# Side-chain changes in a nanobody against a putative quinol monooxygenase

The target is a putative quinol monooxygenase from Streptomyces, and the binder is a nanobody (VHH).

Target sequence: MSVYVTTELKTRPEHTEQAVNKLREALPESLDHDGCEAIHLRRDQDDPTHIVSFTQWASRRDYENYLKWRTETGFMDEMDELFTDPQSITYFDTITGTTR

Starting binder: QVQLVESGGGLVQAGGSLRLSCAASGSISLIFTMGWYRQAPGKQRELVAAITLGGSTKYADSVKGRFTISRGNAKNTVYLQMNSLSVEDTAVYYCAAGTIFPFGNAYDEKYYQYWGQGTQVTVSS

The predicted pose of the binder on its target:
Amino acid sequence: MSVYVTTELKTRPEHTEQAVNKLREALPESLDHDGCEAIHLRRDQDDPTHIVSFTQWASRRDYENYLKWRTETGFMDEMDELFTDPQSITYFDTITGTTR
Amino acid sequence: QVQLVESGGGLVQAGGSLRLSCAASGSISLIFTMGWYRQAPGKQRELVAAITLGGSTKYADSVKGRFTISRGNAKNTVYLQMNSLSVEDTAVYYCAAGTIFPFGNAYDEKYYQYWGQGTQVTVSS
């Protein structure tokens, strides 16, 4: 059963466009990473500096391996100057779902 | 569950050197940062040095140029090389590990979930 993961980020206001562009450019490689099933990058309508990544993974371990890889390759260190706060990561099991 | 074990502390004369080691074991979850904090008698615990999984480092001003943090080949070990020690470096040194990447210069103690028991470093004049 898939694991759902949210990652919340807060940009520096003057760097929001740059941060969004770097994240957007990274998405294809992220989706190709083992166990990644879906990625949706979204902006808070009430706060343009609040960016949230909604992702779906085959397992929590797969997401953790992905984060380790992004950190080991220096991606997180490159992004450091663009954000004001530590990232907030939440892992979810699905209770139920309904679609049209 | 992560356990951190420090080693390498002891007594050293001023001007001397010590190398601290910290080994992480257990179910190593996503650790983004490892580092060293120290607490001298009567003082608040303070950051000494930290290193991210990607290799970026942070040092307290009081140790820049004298101390070097590094990560071992085993990836679950960090070292603190301490040179040109002075009596002001006397403290208990704690290894710490965090599961949060320190965006926004977030090296505060509250961002580190795992702590070692501490190792005493004593610098005699």

The site comprises helical target residues between E64 and D80, the loop from F83 to Q87, and strand residue L9. Numbering is sequential along each chain and follows no antibody scheme. All structures and binding outcomes are computed, and none has been tested experimentally. Each round changes the incumbent, the best binder so far.

## 1. P102->N

Relative to the starting design, P102->N makes a poorer predicted binder. The CDR3 proline only grazes target D80, yet the variant has no reliable pose. Proline's rigid ring may help shape the loop.

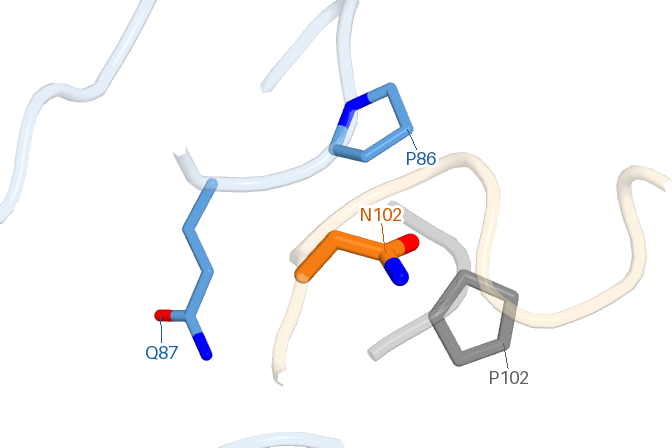
P102->N overlaid on the earlier pose, with the old side chain gray, the new one orange and target P86 and Q87 blue. The close-ups each come from a single predicted structure, whose polar contacts are dashed; only those that persist from model to model count as bonds in the text.

## 2. F103->Y + Y111->F

F103->Y + Y111->F seems to diminish predicted affinity. In CDR3, F103 sits against target L9, M76, M79 and F83, among others, while Y111 meets target P86. The variant cannot be placed with confidence. A hydroxyl may suit F103's hydrophobic surroundings poorly, although neither change is isolated.

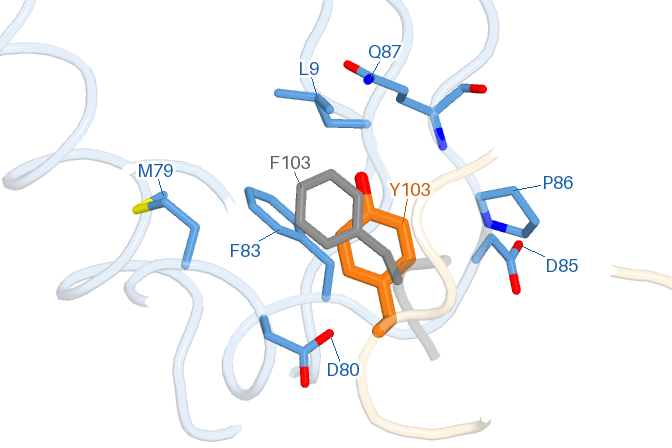
F103->Y with target L9, M79 and F83.

## 3. G104->Y

The G104->Y variant is expected to lose much affinity. This CDR3 glycine lies close to target R12, D80 and F83 through D85. The variant's pose is uncertain, plausibly because a ring cannot fit there.

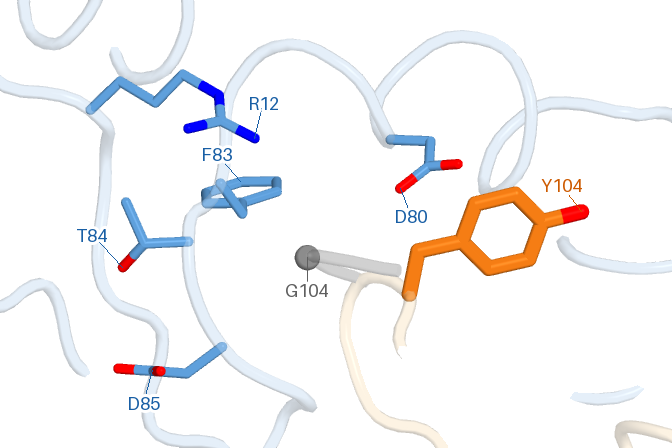
G104->Y overlaid on the earlier pose, with target R12, D80 and F83.

## 4. I100->R + F101->W

For I100->R + F101->W, modelled binding strength persists, and the incumbent stays. In CDR3, R100 keeps isoleucine's contact with target P86 and adds Q87. W101 trades target T71, D77 and D80 for L67, F75 and backbone hydrogen bonding with Q87. Losses elsewhere, including binder T52's hydrogen bond to target D77, may offset these gains.

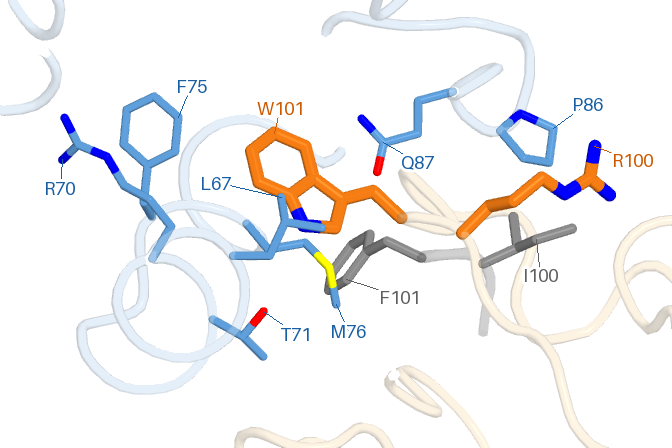
I100->R + F101->W with target L67, F75, P86 and Q87.

## 5. Y107->V

Y107->V produces equivalent predicted binding and is not kept. Neither side chain at this CDR3 position steadily touches the target. Binder N105 gains a hydrogen bond to the target T84 backbone, while some packing on target D80 and P86 disappears.

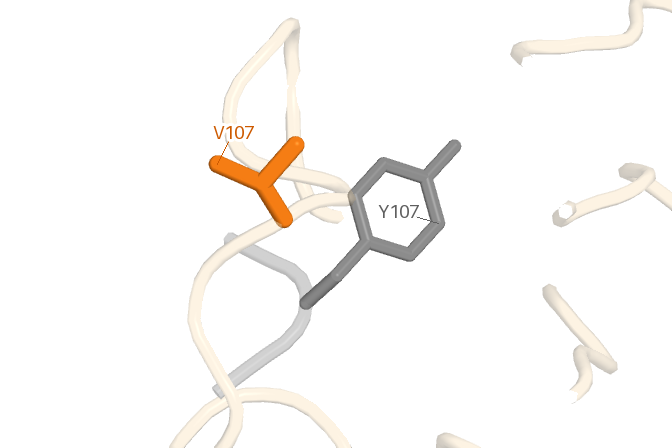
Y107->V, with no target residue close enough to draw.

## 6. G54->Q + F101->N

G54->Q + F101->N makes a far poorer predicted binder, without a dependable pose. G54 in CDR2 skims target T71, E72 and D77, while binder F101 rests on target T71, M76, D77 and D80. Crowding at the glycine or loss of the aromatic ring could be responsible.

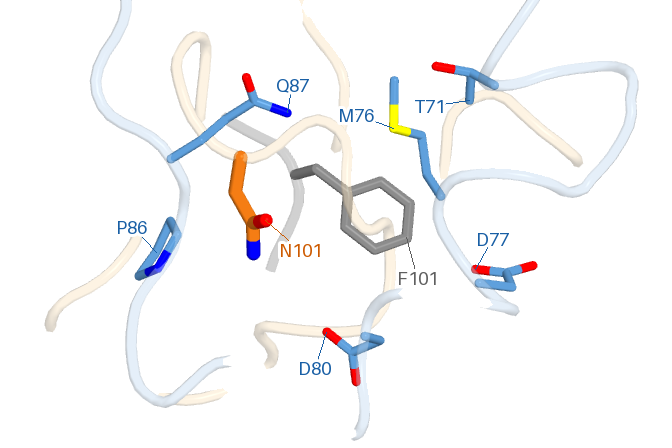
F101->N with target T71, M76, D77 and D80.

## 7. G54->I + Y111->L

G54->I + Y111->L appears to diminish computed affinity sharply, leaving the pose unresolved. Branched isoleucine may collide with the target helix near T71, and leucine may not reproduce the tyrosine's packing against target P86.

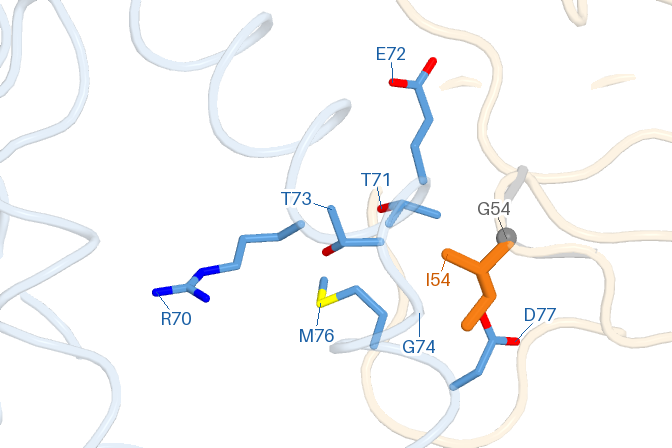
G54->I overlaid on the earlier pose, with target T71, E72 and D77.

## 8. I100->R + Y111->N

The I100->R + Y111->N variant is predicted to keep the incumbent's affinity and is not adopted. Both positions go from packing against target P86 to brushing it. A new salt bridge between binder K58 and target D80 may compensate.

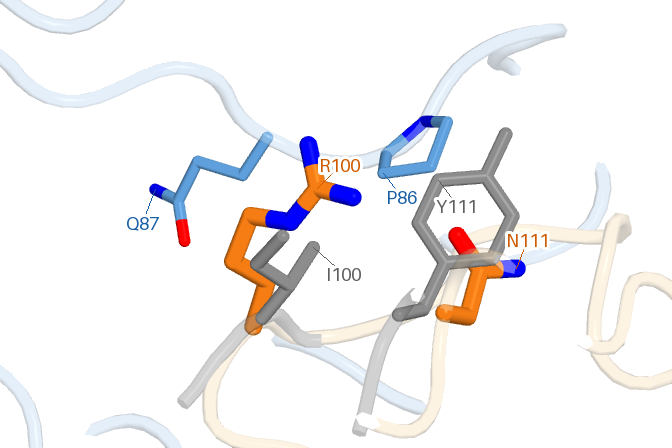
I100->R + Y111->N with target P86 and Q87.

## 9. L30->Q + G54->H

For L30->Q + G54->H, modelled binding strength shrinks greatly, and no clear pose emerges. L30 in CDR1 lies against target E64 and L67. Polar glutamine may suit that leucine less well, while histidine adds bulk near target T71.

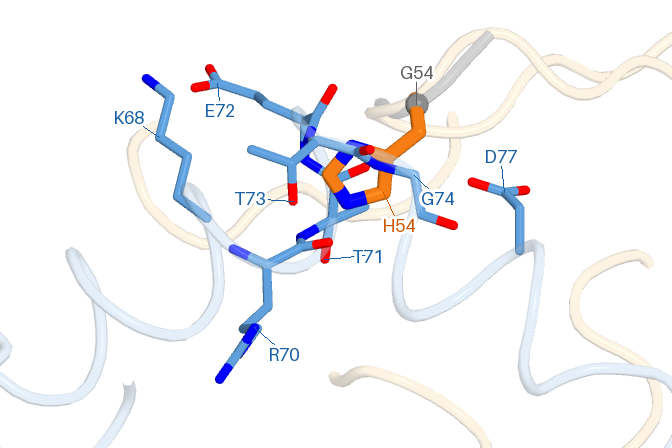
G54->H overlaid on the earlier pose, with target T71, E72 and D77.

## 10. T52->N + S56->R

T52->N + S56->R produces looser predicted binding, with an uncertain pose. Both original CDR2 residues hydrogen-bond to target D77. Their short hydroxyl side chains probably fit this carboxylate better than the longer replacements, despite arginine's complementary charge.

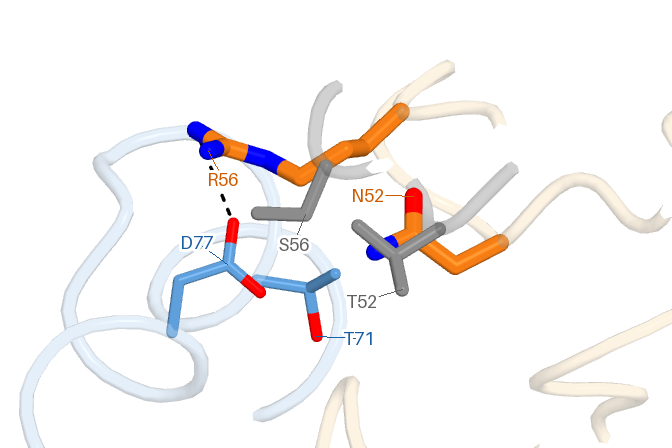
T52->N + S56->R with target T71 and D77.

## 11. F101->W + P102->N

F101->W + P102->N makes a far better predicted binder, which becomes the incumbent. W101 retains packing on target M76, D77 and D80, adds a hydrogen bond to D80, and pairs its backbone with target Q87. N102 rests on target P86, and binder F103 gains a backbone hydrogen bond with target D85.

P102->N alone is unfavorable in round 1, and the tryptophan pairing in round 4 is neutral. The changes may therefore cooperate, with removal of the proline letting CDR3 seat the larger ring and align with the target loop.

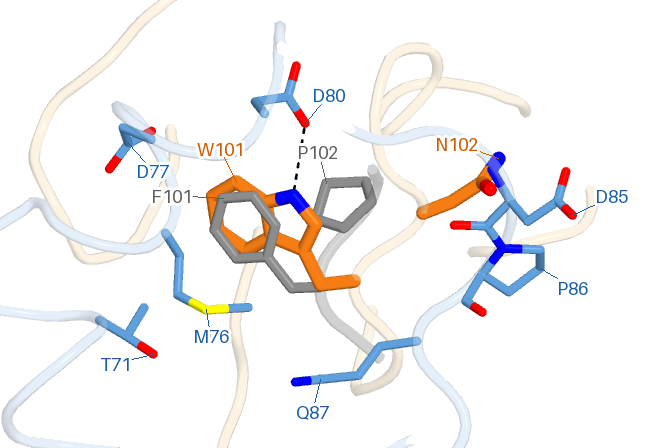
F101->W + P102->N with target M76, D80, P86 and Q87.

## 12. G54->N + Y111->D

G54->N + Y111->D seems to diminish predicted affinity severely, and no trustworthy pose results. Asparagine may crowd target T71 and E72, while aspartate replaces a ring on target P86 with negative charge near an acidic site.

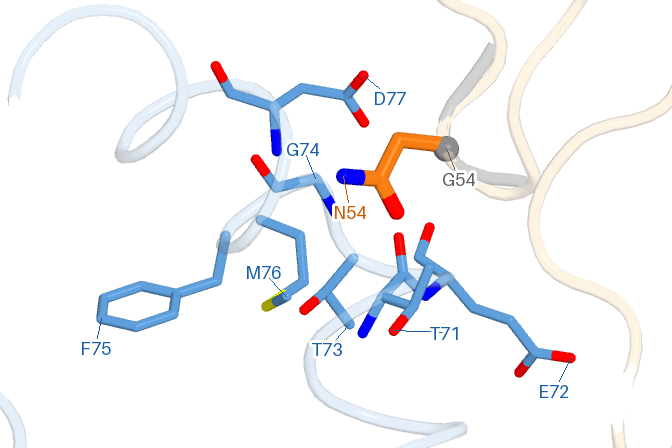
G54->N overlaid on the earlier pose, with target T71, E72 and D77.

## 13. L30->I + A106->N

The L30->I + A106->N variant is expected to gain affinity and is carried forward. I30 touches target L67 and K68, as leucine does. In CDR3, N106 hydrogen-bonds to target D80 where alanine has no steady contact, and W101 now reaches target T71. Either change could supply the gain.

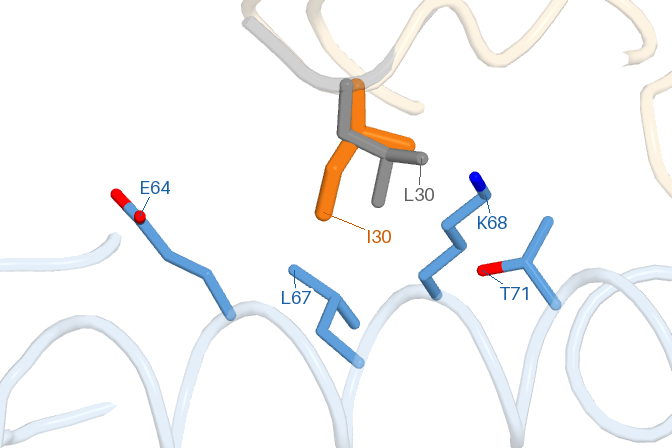
L30->I with target L67 and K68.

## 14. F103->N

For F103->N, computed binding strength shrinks drastically, and the pose becomes unreliable. A small polar amide presumably cannot replace the ring against target L9, M76, M79 and F83, which points to F103 as a hydrophobic anchor.

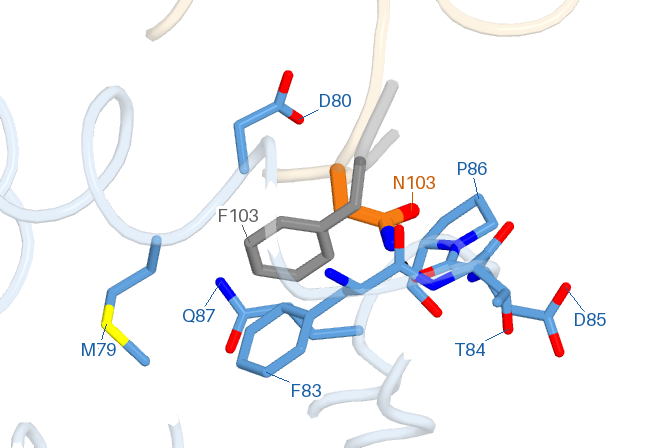
F103->N with target M79, D80 and F83.

## 15. I100->R

Compared with the incumbent, I100->R produces looser predicted binding. Both side chains only brush target P86 and Q87, so the contacts do not explain the decline.

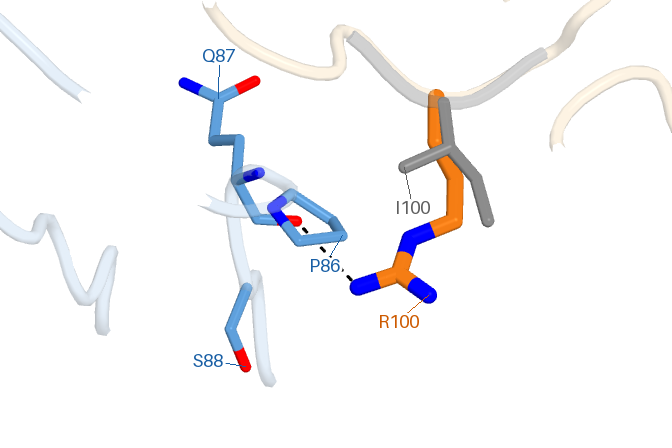
I100->R with target P86, Q87 and S88.

## 16. S56->R + Y112->F

S56->R + Y112->F makes a much poorer predicted binder, with no settled pose. S56 hydrogen-bonds to target D77, whereas Y112 in CDR3 has no lasting contact. Together with round 10, this casts suspicion on the arginine without isolating it.

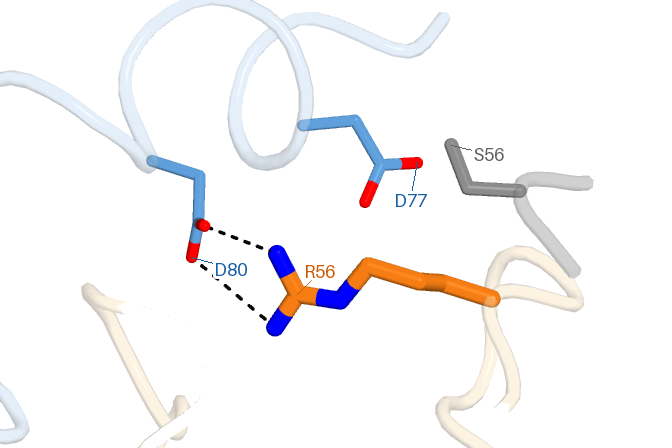
S56->R with target D77 and D80.

## 17. Y111->N

Y111->N seems to enhance predicted affinity and joins the incumbent. Neither residue steadily contacts the target in this background, and binder N106 loses its hydrogen bond to target D80. The contacts leave the gain unexplained.

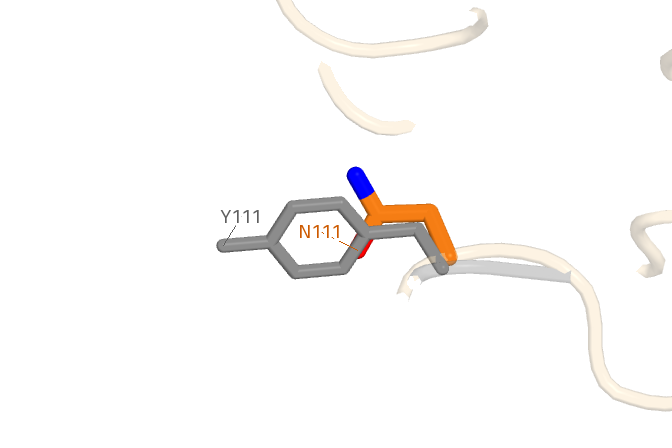
Y111->N, with no target residue within drawing range.

## 18. L53->A + N102->Y

The L53->A + N102->Y variant is predicted to keep the incumbent's affinity and is not retained. Alanine gives up most of the CDR2 leucine's packing on target T71 and E72, and binder W101 also leaves T71. Tyrosine, like asparagine, rests on target P86. Both changes may be tolerated, or their effects may cancel.

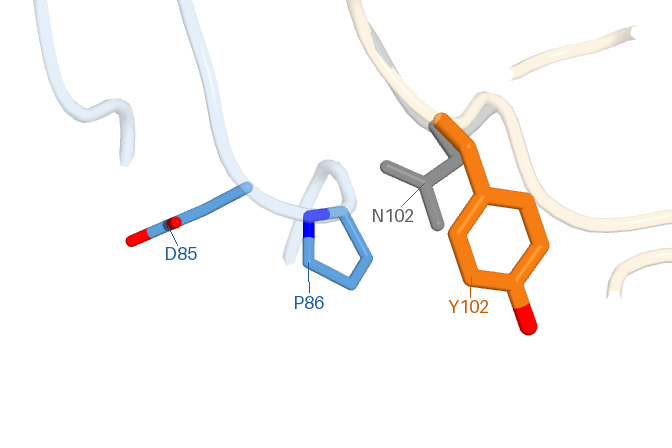
N102->Y with target D85 and P86.

## Final design and target preferences

The best design, from round 17, carries L30->I + F101->W + P102->N + A106->N + Y111->N. It is predicted to bind far better than the start, with a confidently modelled interface.

Final binder: QVQLVESGGGLVQAGGSLRLSCAASGSISIIFTMGWYRQAPGKQRELVAAITLGGSTKYADSVKGRFTISRGNAKNTVYLQMNSLSVEDTAVYYCAAGTIWNFGNNYDEKNYQYWGQGTQVTVSS

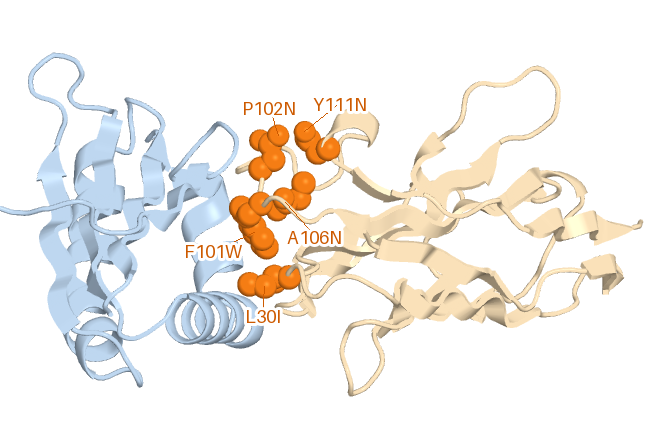
The final complex, with the target pale blue, the binder pale orange and side chains that differ from the start as orange spheres.

The predictions favor an aromatic CDR3 core, with F103 against target L9, M76, M79 and F83, and W101 hydrogen-bonded to target D80. Their backbones pair with the target loop at D85 and Q87. Tryptophan's gain comes together with replacement of binder P102 by a residue that rests on target P86. The predictions also favor asparagine at binder position 111, for unclear reasons, and I30 together with N106.

Along the target's helical surface, the favored binder keeps hydrophobic residues at 30 and 32, small hydroxyl residues at 52 and 56 for target D77, and glycine at 54, whose backbone hydrogen-bonds to target T71 in the final design. Every variant replacing G54 fares far worse, although each carries a second change. The predictions likewise argue against a polar side chain at binder position 103, bulk at 104, and arginine at 100 or, less certainly, at 56.